# Side-chain choices in a minibinder for ParE

The target is the plasmid stabilization system protein ParE from Flavobacterium.

Target sequence: MEKRIVYTPSFENYLIDLITILFFEEYFSYIENAEKYVIALRDEIEKYIDVRQHYKTPKFLSQYGSYFIVVSLNNKTSWYVFFDQRDQRYLVQYITNNHMEEANSLTLS

Starting binder, the first reference: SEGLSPAGKNALREIQEEFREMREAGAKDFVNIYIYLLRQLRKKAKENGLSEQDVKIIVLTLKDDVQEYVNISKAQ

All structures and outcomes here are computed predictions, so experiments might tell a different story.

## Step 1: Valine in place of Leu60

The binder's Leu60, in helix 3, rests against the target's Phe24. What happens with a shorter valine?

Prediction: Affinity is expected to stay about the same, and the reference stands. Val60 makes no lasting target contact, which suggests that this touch on Phe24 contributes little.

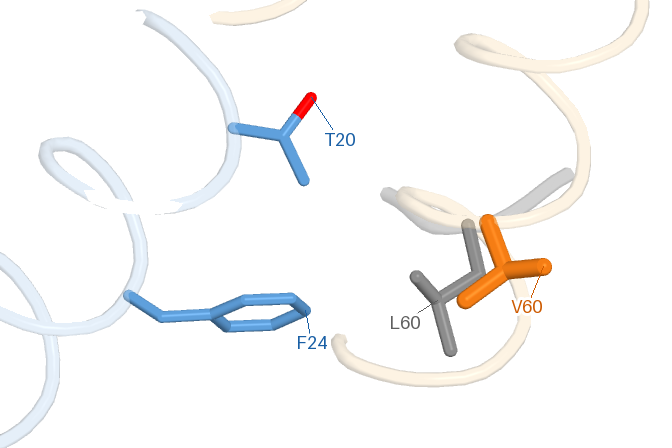
Valine (orange) in place of the binder's Leu60 (gray), with target Thr20 and Phe24 (blue). Only one of the repeated predictions is pictured each time, with dashes for its possible hydrogen bonds; a bond that most other predictions lack is treated as absent in the text.

## Step 2: Valine in place of Ile35

In helix 2, the binder's Ile35 lies against target Ile19, Glu35 and Ile39. Does trimming it to valine matter?

Prediction: The calculation has no real preference, so isoleucine stays. Val35 reaches only Glu35, and this design appears to tolerate the lost hydrophobic contacts.

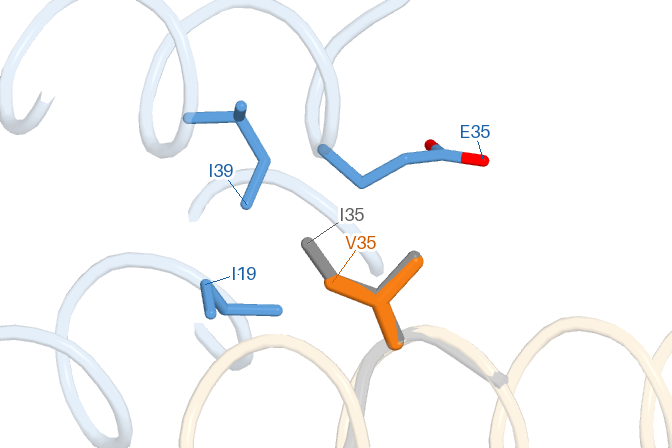
Valine in place of Ile35, with target Ile19, Glu35 and Ile39.

## Step 3: Glutamate in place of Asp29, asparagine in place of Ile35, tyrosine in place of Gln67

The binder's loop residue Asp29 forms a salt bridge with target Arg42, while Ile35 meets target Ile19, Glu35 and Ile39. In helix 3, Gln67 touches target Ile16 and hydrogen-bonds to Asp17 and the Asn13 backbone. How do glutamate, asparagine and tyrosine fare in their respective places?

Prediction: The combination is disfavored by the calculation and set aside. The variant cannot be placed reliably on the target, so contacts offer no explanation. Polar asparagine may suit its hydrophobic neighbors poorly, but no edit can be singled out.

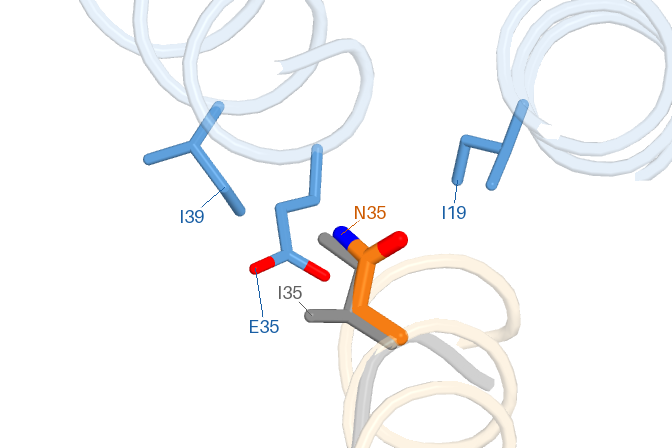
Asparagine in place of Ile35, overlaid on the reference pose, with target Ile19, Glu35 and Ile39.

## Step 4: Tyrosine in place of Arg42

The binder's own Arg42, in helix 2, leans on target Phe23 and forms a salt bridge with Glu26. What comes of trading its charge for a tyrosine ring?

Prediction: The edit is expected to enhance affinity, and this variant becomes the reference. Tyr42 and binder Ala45 now meet target Phe28, which binder Glu52 leaves. Binder Leu38 gains target Ile31, and Val55 shifts from target Tyr27 to Phe23. Better hydrophobic packing may outweigh the lost salt bridge.

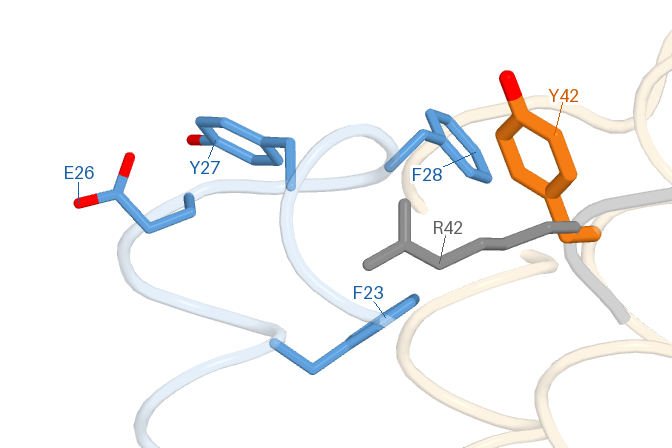
Tyrosine in place of binder Arg42, with target Phe23, Glu26, Tyr27 and Phe28.

## Step 5: Lysine in place of Arg39, glutamine in place of Tyr42, histidine in place of Gln67

On the binder's helix 2, Arg39 pairs with target Glu35 and Tyr42 touches target Phe28. Binder Gln67 engages target Asn13, Ile16 and Asp17. What if they become lysine, glutamine and histidine, respectively?

Prediction: This set is strongly favored by the calculation, and all three edits enter the reference. Lys39 keeps the salt bridge and adds target Ile31. Gln42 lies against target Phe23 and Ile31 and hydrogen-bonds to the Ser29 backbone. His67 retains its predecessor's partners, though not the bond to the Asn13 backbone. Binder Ala45, Val55 and Lys56 lose target Phe28, Phe23 and Phe24, respectively. The new contacts around Ser29 and Ile31 may help, but credit belongs to the set.

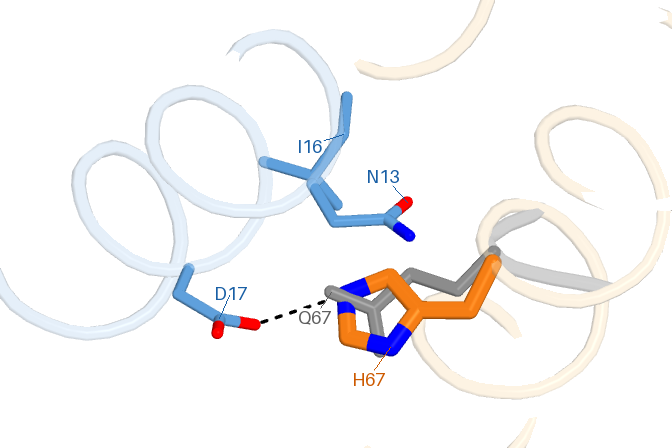
Histidine in place of Gln67, with target Asn13, Ile16 and Asp17.

## Step 6: Glutamate in place of Asn32

The binder's Asn32, in helix 2, only grazes target Ile39 and Arg42. What does a negatively charged glutamate do here?

Prediction: Little change in affinity is expected, and Asn32 remains. Glu32 sits near the target's similarly charged Glu35, apparently without much penalty.

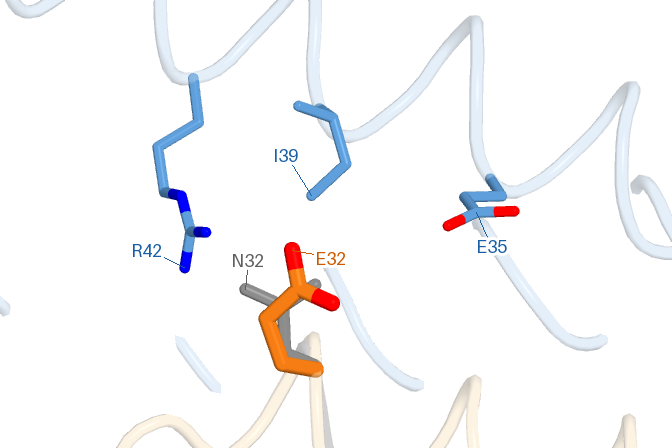
Glutamate in place of Asn32, with target Glu35, Ile39 and Arg42.

## Step 7: Histidine in place of Phe30

Phe30, in the binder's helix 2, lies along target Glu12. How does the polar ring of histidine compare?

Prediction: The calculation rates them about equally, leaving the reference unchanged. His30 keeps the contact and adds a hydrogen bond to Glu12, which also gains a salt bridge with binder Lys74. The cost of shedding water may offset these polar gains.

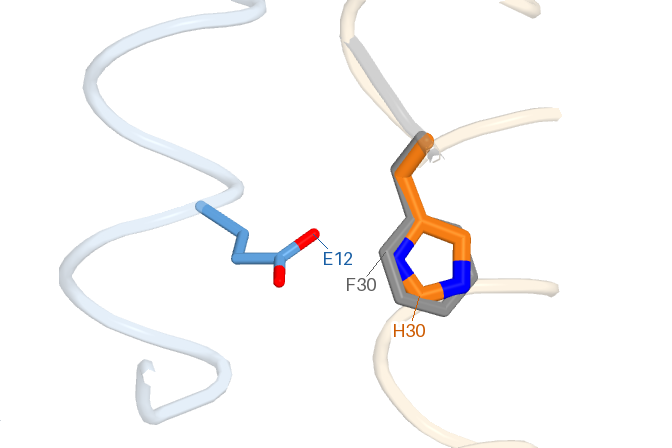
Histidine in place of Phe30, with target Glu12.

## Step 8: Tyrosine in place of Val55

The binder's Val55, in helix 3, touches target Phe28. Does a much larger tyrosine make a difference?

Prediction: Expected affinity hardly moves, so valine stays. Tyr55 reaches target Phe23 as well as Phe28 and hydrogen-bonds to the latter's backbone. The added contacts do not explain the flat result.

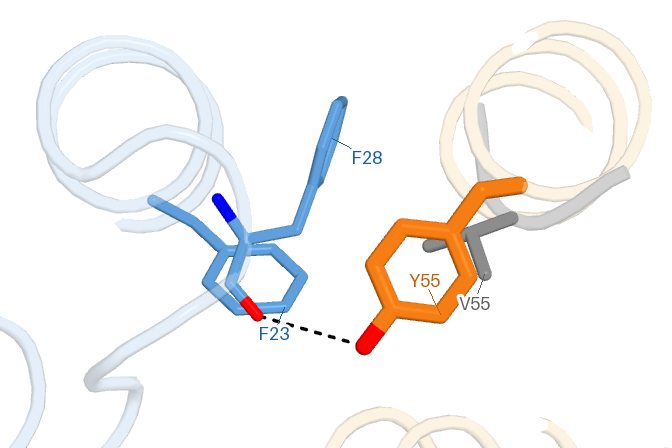
Tyrosine in place of Val55, with target Phe23 and Phe28.

## Step 9: Valine in place of Ile35

Binder Ile35 still meets target Ile19, Glu35 and Ile39. How does valine fare in the present reference?

Prediction: This time it is expected to reduce affinity and is dropped. Val35 again keeps only Glu35. Binder Val31 gains target Ile19 and Val38, and Lys39 gains target Glu32, but Gln42 loses its bond to target Ser29. Given step 2, the cost of trimming seems to depend on the surrounding interface.

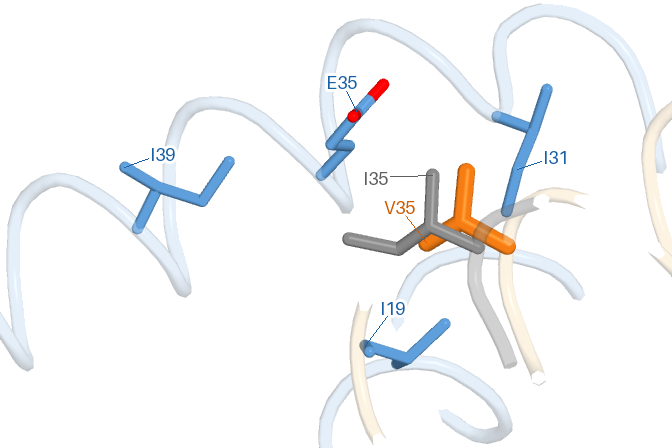
Valine in place of Ile35, with target Ile19, Ile31, Glu35 and Ile39.

## Step 10: Proline in place of Gln42

Binder Gln42 contacts target Phe23, Ile31 and the Ser29 backbone. What follows from putting proline here?

Prediction: Proline is disfavored by the calculation, and glutamine is kept. Pro42 has no stable target partner, and binder Leu38 loses target Phe23, although Lys56 regains target Phe24. Proline cannot donate a hydrogen bond and probably strains helix 2 as well.

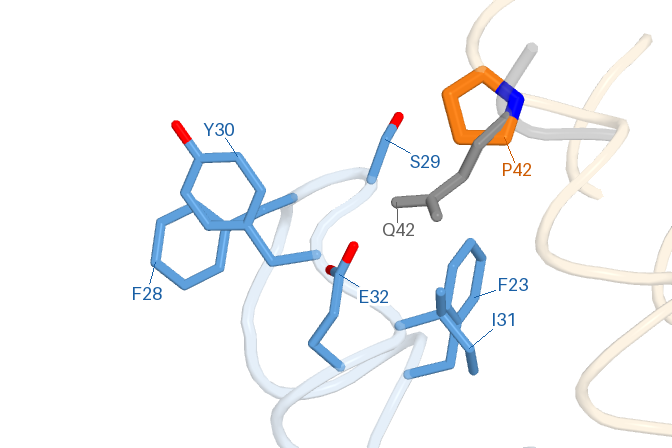
Proline in place of Gln42, with target Phe23, Phe28, Ser29, Tyr30, Ile31 and Glu32.

## Step 11: Lysine in place of Tyr34

The binder's Tyr34, in helix 2, covers target Ile16 and Ile19 and hydrogen-bonds to Thr20. What is the effect of lysine?

Prediction: It is expected to reduce affinity sharply, so the reference holds. Lys34 touches both isoleucines but lacks the hydrogen bond, and binder Val70 loses target Glu12. A flexible, charged chain is probably a poor substitute for a ring on this hydrophobic patch.

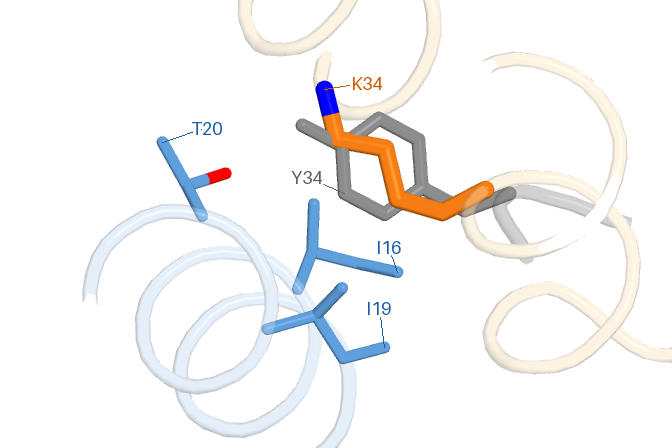
Lysine in place of Tyr34, with target Ile16, Ile19 and Thr20.

## Step 12: Methionine in place of Glu52

Glu52, in the binder's helix 3, sits against target Phe28. How does nonpolar methionine do beside that ring?

Prediction: Neither residue is clearly favored by the calculation, and glutamate stays. Met52 keeps the contact, while binder Ile35 loses target Ile39. Charge seems to matter little at this position.

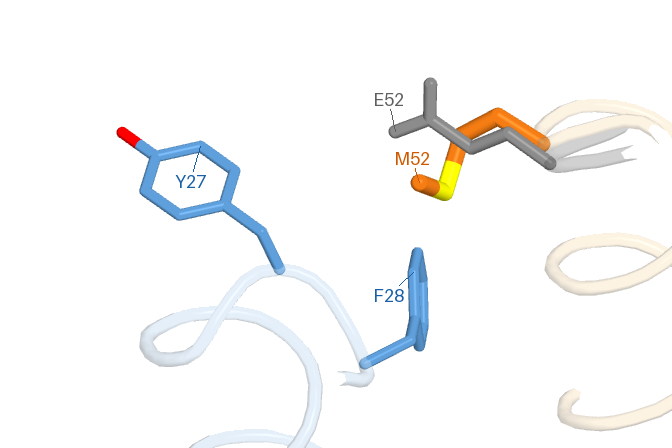
Methionine in place of Glu52, with target Tyr27 and Phe28.

## Step 13: Arginine in place of Tyr34

Consider binder Tyr34 again, with its target partners Ile16, Ile19 and Thr20. What about arginine, with its flat, hydrogen-bonding tip?

Prediction: The edit is expected to reduce affinity and is not kept. Arg34 preserves both the packing and the Thr20 bond, which may be why it costs less than lysine. Elsewhere, binder Leu38, Gln42 and Val55 lose their respective contacts with target Phe23, Ser29 and Phe28, while Lys56 gains target Phe24. Accommodating arginine may unsettle the wider fit.

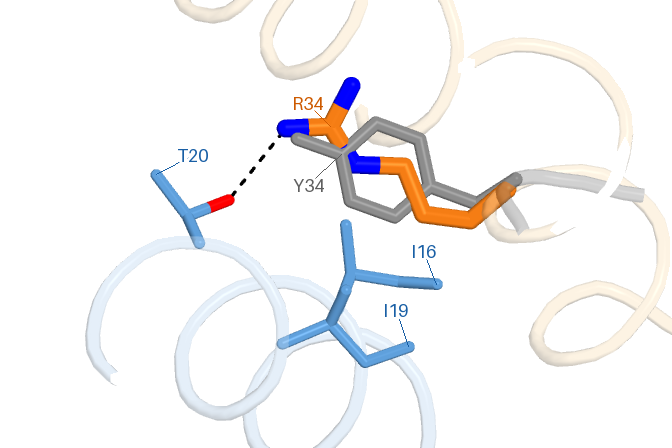
Arginine in place of Tyr34, with target Ile16, Ile19 and Thr20.

## Step 14: Glycine in place of Asp29, phenylalanine in place of Tyr34, valine in place of Leu60

Binder Asp29 pairs with target Arg42, Tyr34 engages target Ile16, Ile19 and Thr20, and Leu60 touches target Phe24. What results from glycine, phenylalanine and valine at these respective positions?

Prediction: The trio is strongly disfavored by the calculation and discarded. Gly29 loses the salt bridge, Phe34 keeps the packing without the Thr20 bond, and Val60 still reaches Phe24, as binder Lys56 now does. Binder Ile35, Leu38 and Gln42 lose target Ile39, Phe23 and Ser29, respectively. Since valine is neutral in step 1, the missing polar links are plausible causes, though their effects cannot be separated.

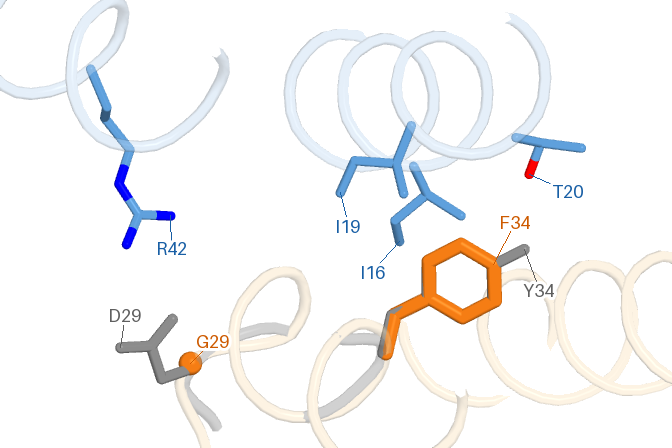
Phenylalanine in place of Tyr34 and glycine in place of Asp29, with target Ile16, Ile19, Thr20 and Arg42.

## Step 15: Lysine in place of His67

Binder His67 rests on target Asn13 and Ile16 and hydrogen-bonds to Asp17. Does lysine's positive charge change things?

Prediction: Computed affinity is much the same, and histidine remains. Lys67 keeps the packing and forms a salt bridge with Asp17, so either polar link appears to serve.

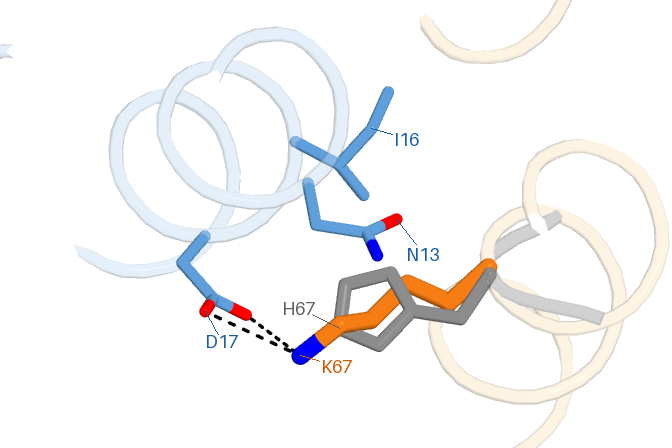
Lysine in place of His67, with target Asn13, Ile16 and Asp17.

## Step 16: Aspartate in place of Glu52

Binder Glu52 contacts target Phe28. What if it is shortened to aspartate?

Prediction: No appreciable change in affinity is expected, and the reference stands. Asp52 only brushes Phe28, suggesting that this contact carries little weight.

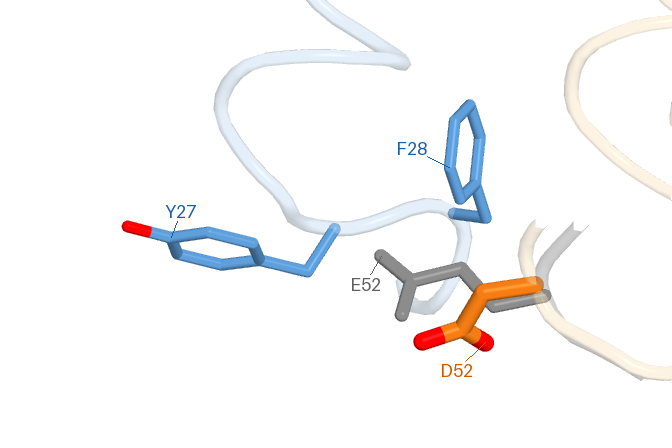
Aspartate in place of Glu52, with target Tyr27 and Phe28.

## The resulting design

The best design overall comes from step 5 and is expected to enhance affinity greatly over the start. It carries lysine in place of Arg39, glutamine in place of Arg42 and histidine in place of Gln67.

Final sequence: SEGLSPAGKNALREIQEEFREMREAGAKDFVNIYIYLLKQLQKKAKENGLSEQDVKIIVLTLKDDVHEYVNISKAQ

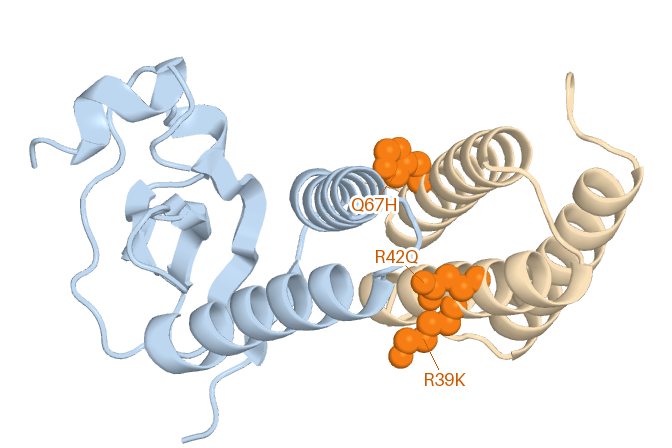
The final complex, with the target pale blue, the binder pale orange and the side chains that differ from the start as orange spheres.

## What does ParE want from a binder?

The predictions favor two helices that cover the target's hydrophobic Ile16, Ile19, Phe23 and Ile31, with polar links around them. On binder helix 2, they prefer tyrosine at position 34, offering a ring plus a hydroxyl for target Thr20, and isoleucine at 35, alongside the nonpolar Leu38. Binder Lys39, Gln42 and His67 are favored as a group, supplying a positive charge for target Glu35 and hydrogen bonds to Ser29 and Asp17. Lysine also serves at 67. The binder's acidic Asp29 seems worth keeping opposite target Arg42, though it is never edited alone.

Binder positions 30, 32, 52, 55 and 60 tolerate the single edits tried, without predicted gain. The calculation argues against positive charge at 34, proline at 42 and, in the final setting, shortening Ile35 to valine.